# Side-chain swaps in a minibinder against a Chitinophaga DUF1493 family protein

Target, a DUF1493 family protein from Chitinophaga (possibly one domain of it): MQVKAPIFQVFIWFNMKEEIFIDLLAFVYKQSRAFDIPITMETSIEGDLGITGDDGEDFIIQFSNRYSIDISNFYFTKYFHPEPSISSMPSEIKILTVGQLMKAIEAQRLDDNVING

Starting binder, 92 residues: QEEEEEFEEEELEERAERIFRKASEEVEEIFEEDGGGGPPINPEKVLKRIYASMAAFFEYLADKEDNEETKKMLRTILRFYAALNEAEEAEQ

Structure prediction before any mutation:
């Protein structure tokens, strides 16, 4: 039976989010080397930080390794432009943001449902 | 153990020290593993950016929160990070 005020439990929950977000910010700065760019929940991994192609794949693998994220259902080509190609295009590239990575850490899974749900 | 009023103050002080230590360690890690090809950057500037990002994060959470007591707590945390960011201002 919980006798303590709900605010104390919410405080503990937000302390967890604090530590996770600090770690994520540092990870993104380390991977992107974009130290001149302020990073927020809306910062796009490809669009704002310039991480694309093989670098995008490496970023996601390192993200998965650091936070133990299940990426078995993550499709890189939905979120990162491939290397330049002569073939005709277009593909709809979805935006992947720092905030969505935070959701993936909380869910321990990165896929379309975590990103969009 | 400790009185409730002292518990709240102790929680805030312990939280501040934990956050500063965590952020400093993460920033140090960036420079240790770089090996020396990375851009020259002042670690204090990275800390200042992290504190600003944390303030924005808690503002976002407070804006989405319906419970007024929780909003107040989130805005208190926001002011904490704003204060940390201001403390780094003299080192621009």
């Amino acid at each position: 039976m919980q006798v303590k005020a709900p605010i104390f439990q919410v405080f503990i929950w937000f302390n967890m989010k604090e530590e996770i977000f600090i770690d994520l910010l540092a990870f993104v700065y380390k991977q992107s080397r974009a130290f001149d760019i302020p990073i927020t929940m809306e910062t796009s991994i490809e669009g704002d930080l310039g991480i694309t192609g093989d670098d995008g794949e490496d970023f996601i693998i390192q993200f998965s390794n650091r936070y133990s994220i299940d990426i078995s259902n993550f499709y890189f080509t939905k979120y990162f432009h491939p290397e330049p190609s002569i073939s005709s295009m277009p593909s709809e590239i979805k935006i992947l943001t720092v905030g969505q990575l935070m959701k993936a850490i909380e869910a321990q899974r990165l896929d379309d449902n975590v990103i969009n749900g | 153990q400790e009185e409730e009023e002292e518990f709240e103050e102790e929680e805030l002080e312990e939280r501040a020290e934990r956050i500063f230590r965590k952020a400093s360690e993460e920033v140090e890690e960036i420079f240790e593993e770089d090996g020396g090809g990375g851009p020259p950057i002042n670690p204090e500037k990275v800390l200042k950016r992290i504190y600003a990002s944390m303030a924005a994060f808690f503002e976002y959470l407070a804006d989405k929160e319906d419970n007024e007591e929780t909003k107040k707590m989130l805005r208190t945390i926001l002011r904490f990070y704003a204060a940390l960011n201001e403390a780094e201002e003299a080192e621009q």

The site centers on the target's helical stretch from Lys17 to Lys30 and the following loop, Arg33 to Glu42. The binder has three helices, and every swap is made in the binder. All structures and binding effects here are model predictions, not experimental findings.

## Phe7 to Ser, Glu69 to Trp, Leu74 to Phe

Phe7 rests on target Phe8, Glu69 grazes target Ile7, and Leu74 meets target Phe14. Our calculations indicate that these swaps strongly disfavor complex formation. No reliable pose emerges, leaving the cause unclear. The starting design remains the current lead.

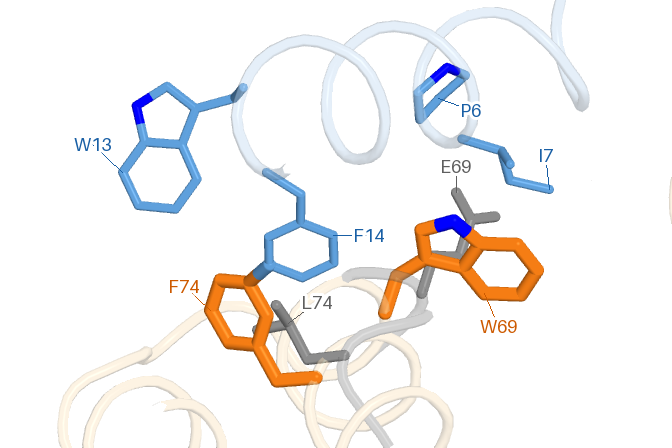
Leu74 to Phe and Glu69 to Trp near target Ile7, Trp13 and Phe14, with old side chains gray, new ones orange and target residues blue. Only one of the repeated predictions is pictured each time, with dashes for its possible hydrogen bonds; the discussion ignores those that don't recur across predictions.

## Phe7 to Glu, Glu11 to Ile, Arg15 to Ser

Phe7 touches target Phe8, and Glu11 and Arg15 touch target Phe11. Arg15 also bonds to target Asn15 and Glu18. Looking at this mutant, the predicted binding verdict is unfavorable, so it is dropped. Ile11 reaches both phenylalanines, but Glu7 holds no contact and Ser15 lacks the Glu18 salt bridge. Either loss could matter.

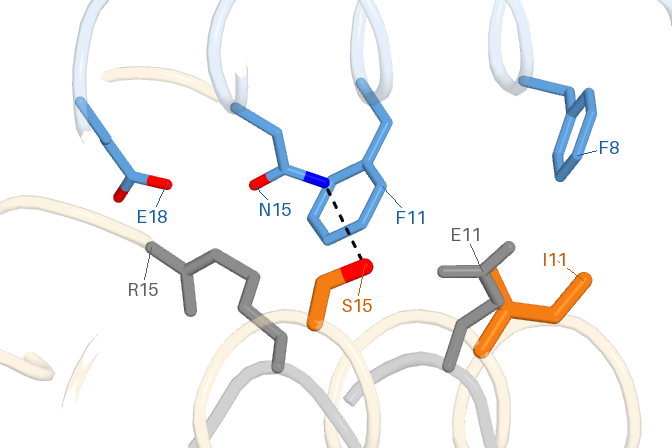
Arg15 to Ser and Glu11 to Ile with target Phe8, Phe11, Asn15 and Glu18.

## Glu11 to Met, Asp34 to Ile, Leu61 to His

Glu11 lies against target Phe11, Asp34 forms a salt bridge with target Arg33, and Leu61 touches target Phe14. All told, this mutant is predicted to bind more strongly, and it becomes the current lead. Met11 has no lasting contact, His61 keeps Phe14, and Ile34 packs against target Arg33 and Phe35. That nonpolar contact may help, but the three swaps cannot be credited separately.

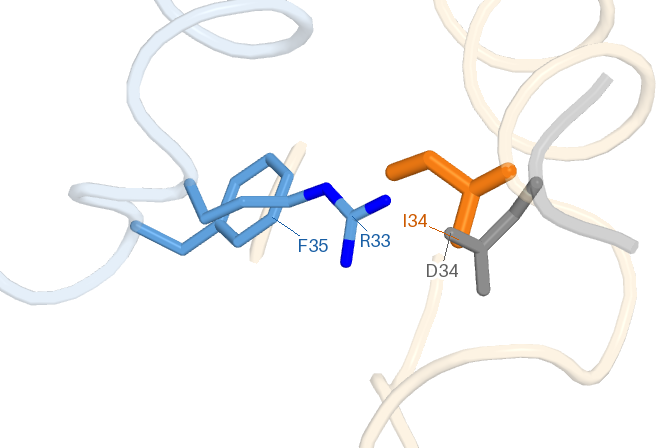
Asp34 to Ile with target Arg33 and Phe35.

## Phe57 to Pro

Phe57, in helix 2, sits among target Lys17, Phe21, Met41 and Met102. Computed for this swap: much weaker binding, with no dependable pose. Proline removes the aromatic ring and cannot donate a backbone hydrogen bond, so it probably harms both the packing and the helix. Phe57 stays.

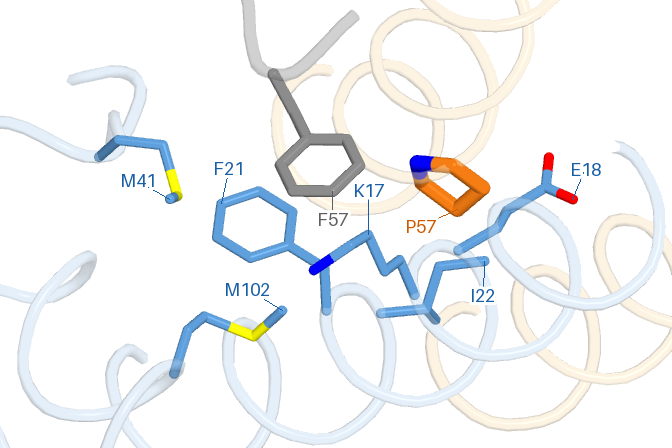
Phe57 to Pro, overlaid on the earlier pose, with target Lys17, Phe21, Met41 and Met102.

## Ile34 to Phe

Ile34, at the end of helix 1, covers target Arg33 and Phe35. Adding this swap should leave predicted binding about the same. Phe34 meets the same two residues, suggesting that either hydrophobic shape serves here. The current lead keeps Ile34.

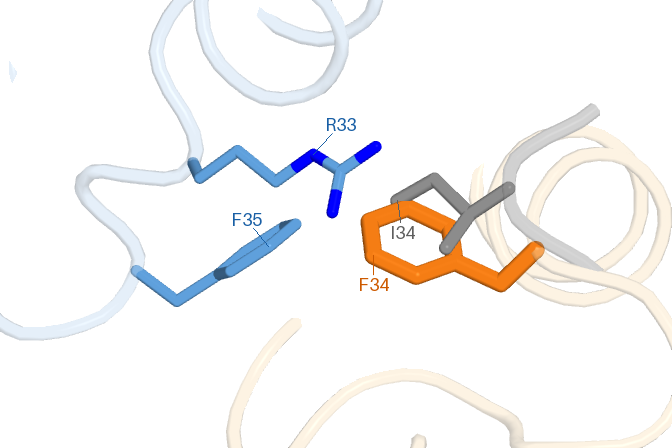
Ile34 to Phe with target Arg33 and Phe35.

## Glu26 to Leu, Phe57 to His, Thr70 to Ile

Glu26 touches target Ala26 and pairs with target Arg66, but lies near the like charge of target Asp23. Phe57 fills its cluster around target Phe21, and Thr70 brushes target Val10. Our calculations indicate that this combination strongly disfavors complex formation, and it is discarded.

Leu26 adds target Ile22 but gives up the salt bridge, and Ile70 settles on Val10. His57 retains only Phe21. The smaller, more polar ring is a likely culprit, though it is not tested alone.

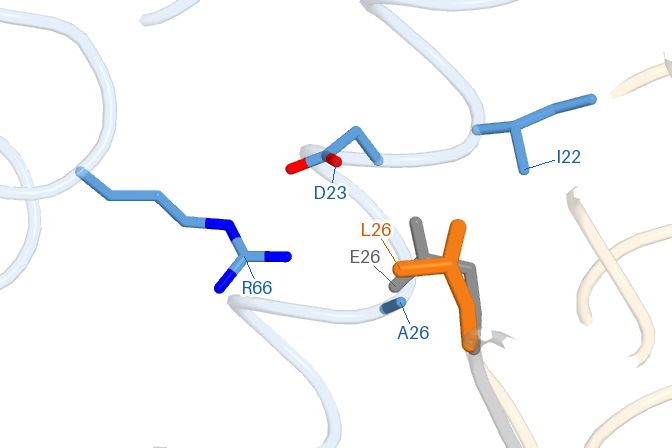
Glu26 to Leu with target Ile22, Asp23, Ala26 and Arg66.

## Glu4 to His

Glu4, near the binder's N-terminus, only skims target Lys4. Looking at this swap, the predicted verdict is neutral. His4 finds no stable partner, as fits a position on the fringe of the site, and is not kept.

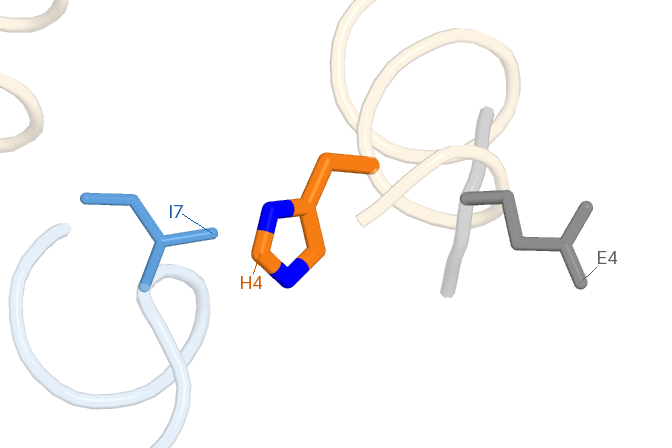
Glu4 to His near target Ile7, with the old binder overlaid on the new pose.

## Thr70 to Trp

Thr70, in helix 3, makes only glancing contact with target Val10. All told, the Trp70 mutant is predicted to bind more strongly and takes over as the current lead.

Trp70 packs against target Lys17, where a broad ring can cover the lysine's hydrocarbon stem. Elsewhere, binder Arg49 gains a hydrogen bond to the backbone of target Asp36, while binder Glu26 and Glu29 lose their salt bridges to target Arg66. The benefit may therefore involve a shift across the interface.

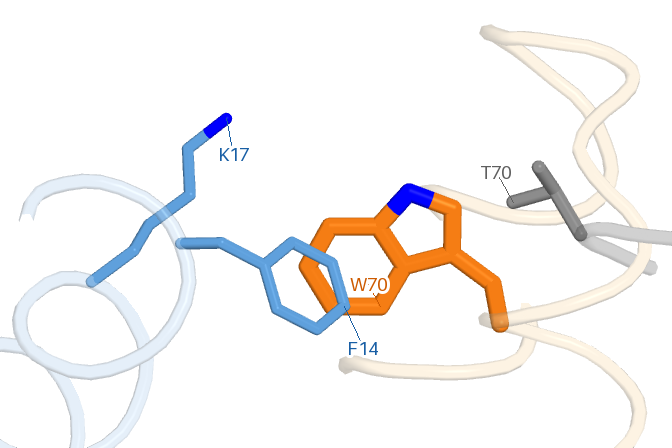
Thr70 to Trp with target Phe14 and Lys17, the old binder overlaid on the new pose.

## Met54 to Thr

Met54, in helix 2, spans target Glu18, Phe21 and Ile22. Computed for this swap: weaker binding. Thr54 reaches only Ile22, probably because its short, branched side chain cannot fill the space a flexible methionine does. Met54 stays.

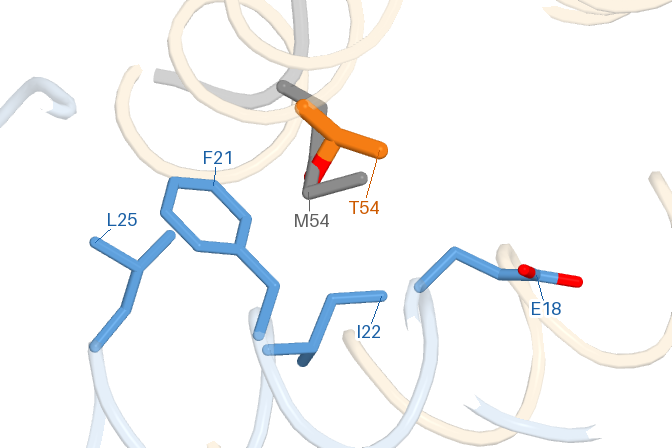
Met54 to Thr with target Glu18, Phe21, Ile22 and Leu25.

## Glu26 to Lys, Pro39 to Ile, Met54 to Lys

Glu26 now lies on target Ile22 and Ala26, still near Asp23. Pro39, in a loop, has no regular partner, and Met54 sits against target Glu18, Phe21 and Ile22. Adding these swaps should make predicted binding much weaker. The mutant has no trustworthy pose and is dropped. Burying a charge at position 54 could be costly, but the other swaps may contribute.

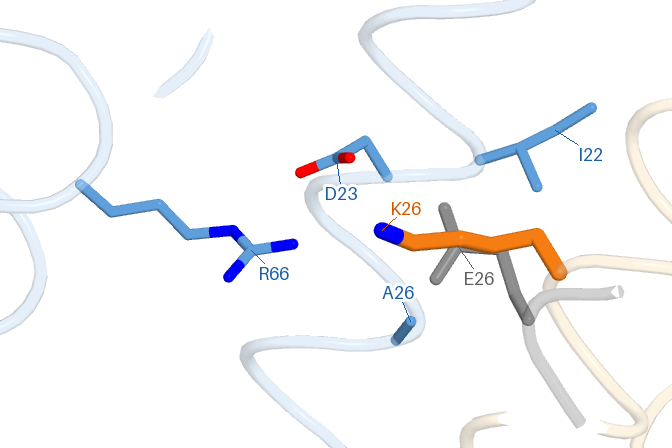
Glu26 to Lys, overlaid on the earlier pose, with target Ile22, Asp23, Ala26 and Arg66.

## Phe57 to Tyr

In the current lead, Phe57 contacts target Lys17, Glu18, Phe21 and Met41. Our calculations indicate that this swap disfavors complex formation. Tyr57 loses Lys17 and keeps the rest. Together with the proline and histidine mutants, this suggests a spot that prefers a wholly nonpolar ring, so Phe57 remains.

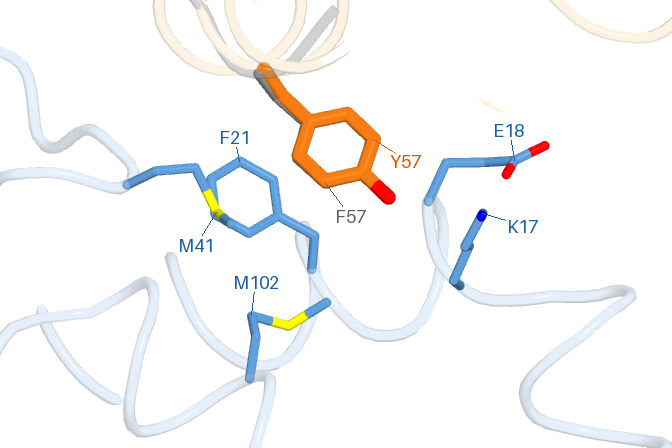
Phe57 to Tyr with target Lys17, Glu18, Phe21, Met41 and Met102.

## Arg18 to Lys

Arg18, in helix 1, has no consistent target contact in the current lead. Looking at this swap, the computed verdict is neutral. Lys18 keeps the positive charge and just reaches target Glu19, so little seems to change. Arg18 is retained.

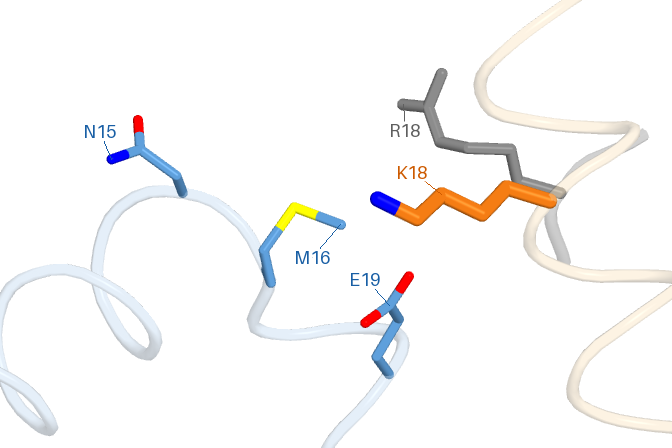
Arg18 to Lys with target Asn15, Met16 and Glu19.

## Glu26 to Val

Glu26 rests on target Ile22 and Ala26, with its carboxylate close to target Asp23. All told, the Val26 mutant is predicted to bind more strongly, and it is the new current lead.

Valine keeps both nonpolar contacts and likely relieves charge repulsion. Binder Glu29 also gains salt bridges to target Lys30 and Arg66, although it now nears Asp23 itself. Leucine may have offered similar relief earlier, masked by its companion swaps.

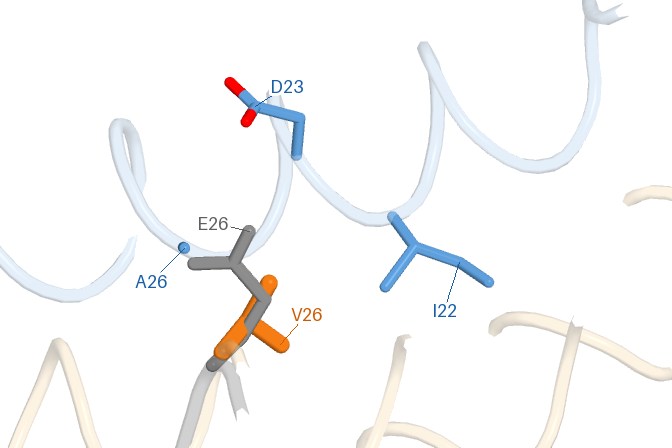
Glu26 to Val with target Ile22, Asp23 and Ala26.

## Phe20 to Tyr, Val26 to Lys, Trp70 to Ile

Phe20 makes no sustained target contact, Val26 touches target Ile22 and Ala26, and Trp70 covers target Lys17. Computed for this mutant: weaker binding, so the current lead stands.

Tyr20 also has no partner. Lys26 forms a salt bridge with target Asp23 but leaves Ile22 and approaches the positive target Arg66, while binder Lys22 loses its own bridge to Asp23. Ile70 trades Lys17 for target Val10. Either of these two swaps could explain the decline.

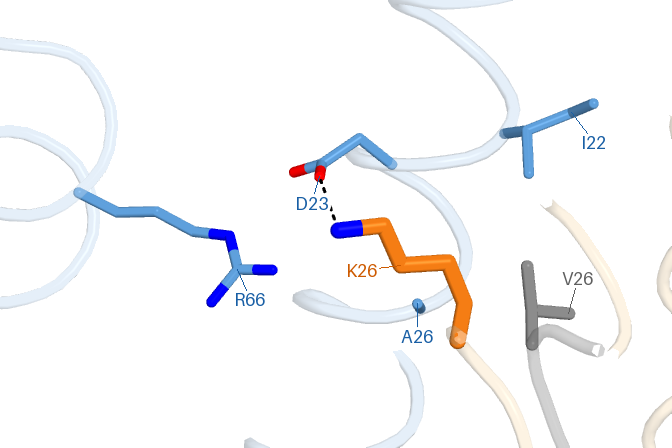
Val26 to Lys with target Ile22, Asp23, Ala26 and Arg66.

## Val46 to Leu

Val46, in helix 2, touches target Phe35. Adding this swap should make no real difference to predicted binding. Leu46 also reaches target Tyr29, and the contacts do not explain why this brings no gain. Val46 stays.

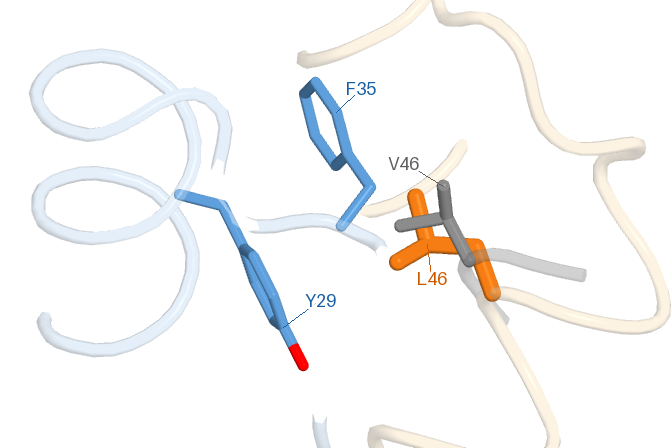
Val46 to Leu with target Tyr29 and Phe35.

## Phe58 to Val

Phe58, in helix 2, lies against target Glu18. Our calculations indicate that this swap strongly disfavors complex formation, and it is not kept. Val58 no longer holds onto the target, and binder Ser53 loses target Phe21. The penalty is large for so little direct contact, so the ring may also brace the binder's own helices.

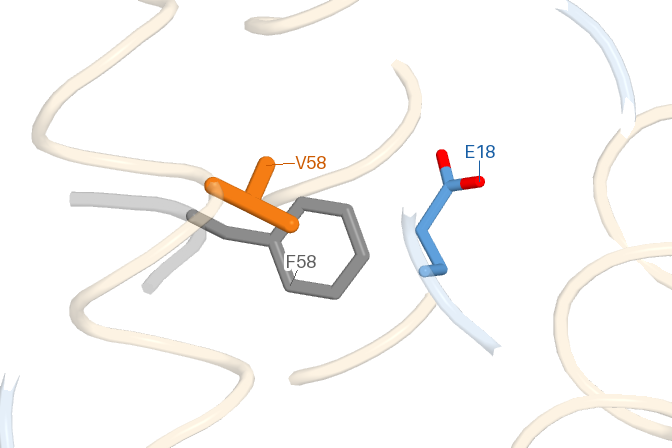
Phe58 to Val with target Glu18.

## The best design

The best design carries Glu11 to Met, Glu26 to Val, Asp34 to Ile, Leu61 to His and Thr70 to Trp. Its modelled interface is confident, and its predicted binding is far better than that of the start.

Final sequence: QEEEEEFEEEMLEERAERIFRKASEVVEEIFEEIGGGGPPINPEKVLKRIYASMAAFFEYHADKEDNEEWKKMLRTILRFYAALNEAEEAEQ

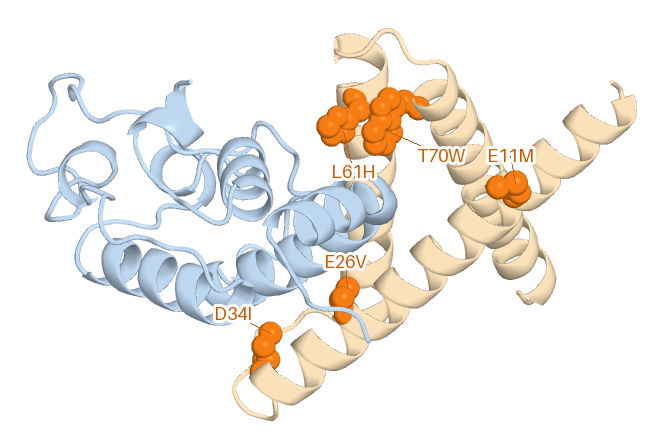
The final complex, target pale blue and binder pale orange, with side chains that differ from the start as orange spheres.

## What this target wants from a binder

The predictions favor large nonpolar side chains on binder helix 2: Met54, Phe57 and Phe58, facing target Glu18, Phe21, Ile22 and Met41. They also favor Trp70 over target Lys17, and a small, uncharged residue such as Val26 between target Asp23 and Arg66. At binder position 34, isoleucine and phenylalanine serve about equally against target Arg33 and Phe35.

Polar contacts surround this core in the final model. Binder Arg15, Arg18 and Lys22 pair with target Glu18, Glu19 and Asp23, and binder Glu29 and Glu33 with target Lys30. Binder Arg49 and Ser53 hydrogen-bond to the backbone of the target loop. Most of these are not tested individually.

The predictions argue against shrinking binder positions 54 or 58, putting proline or a polar ring at 57, and, less certainly, placing either charge at 26.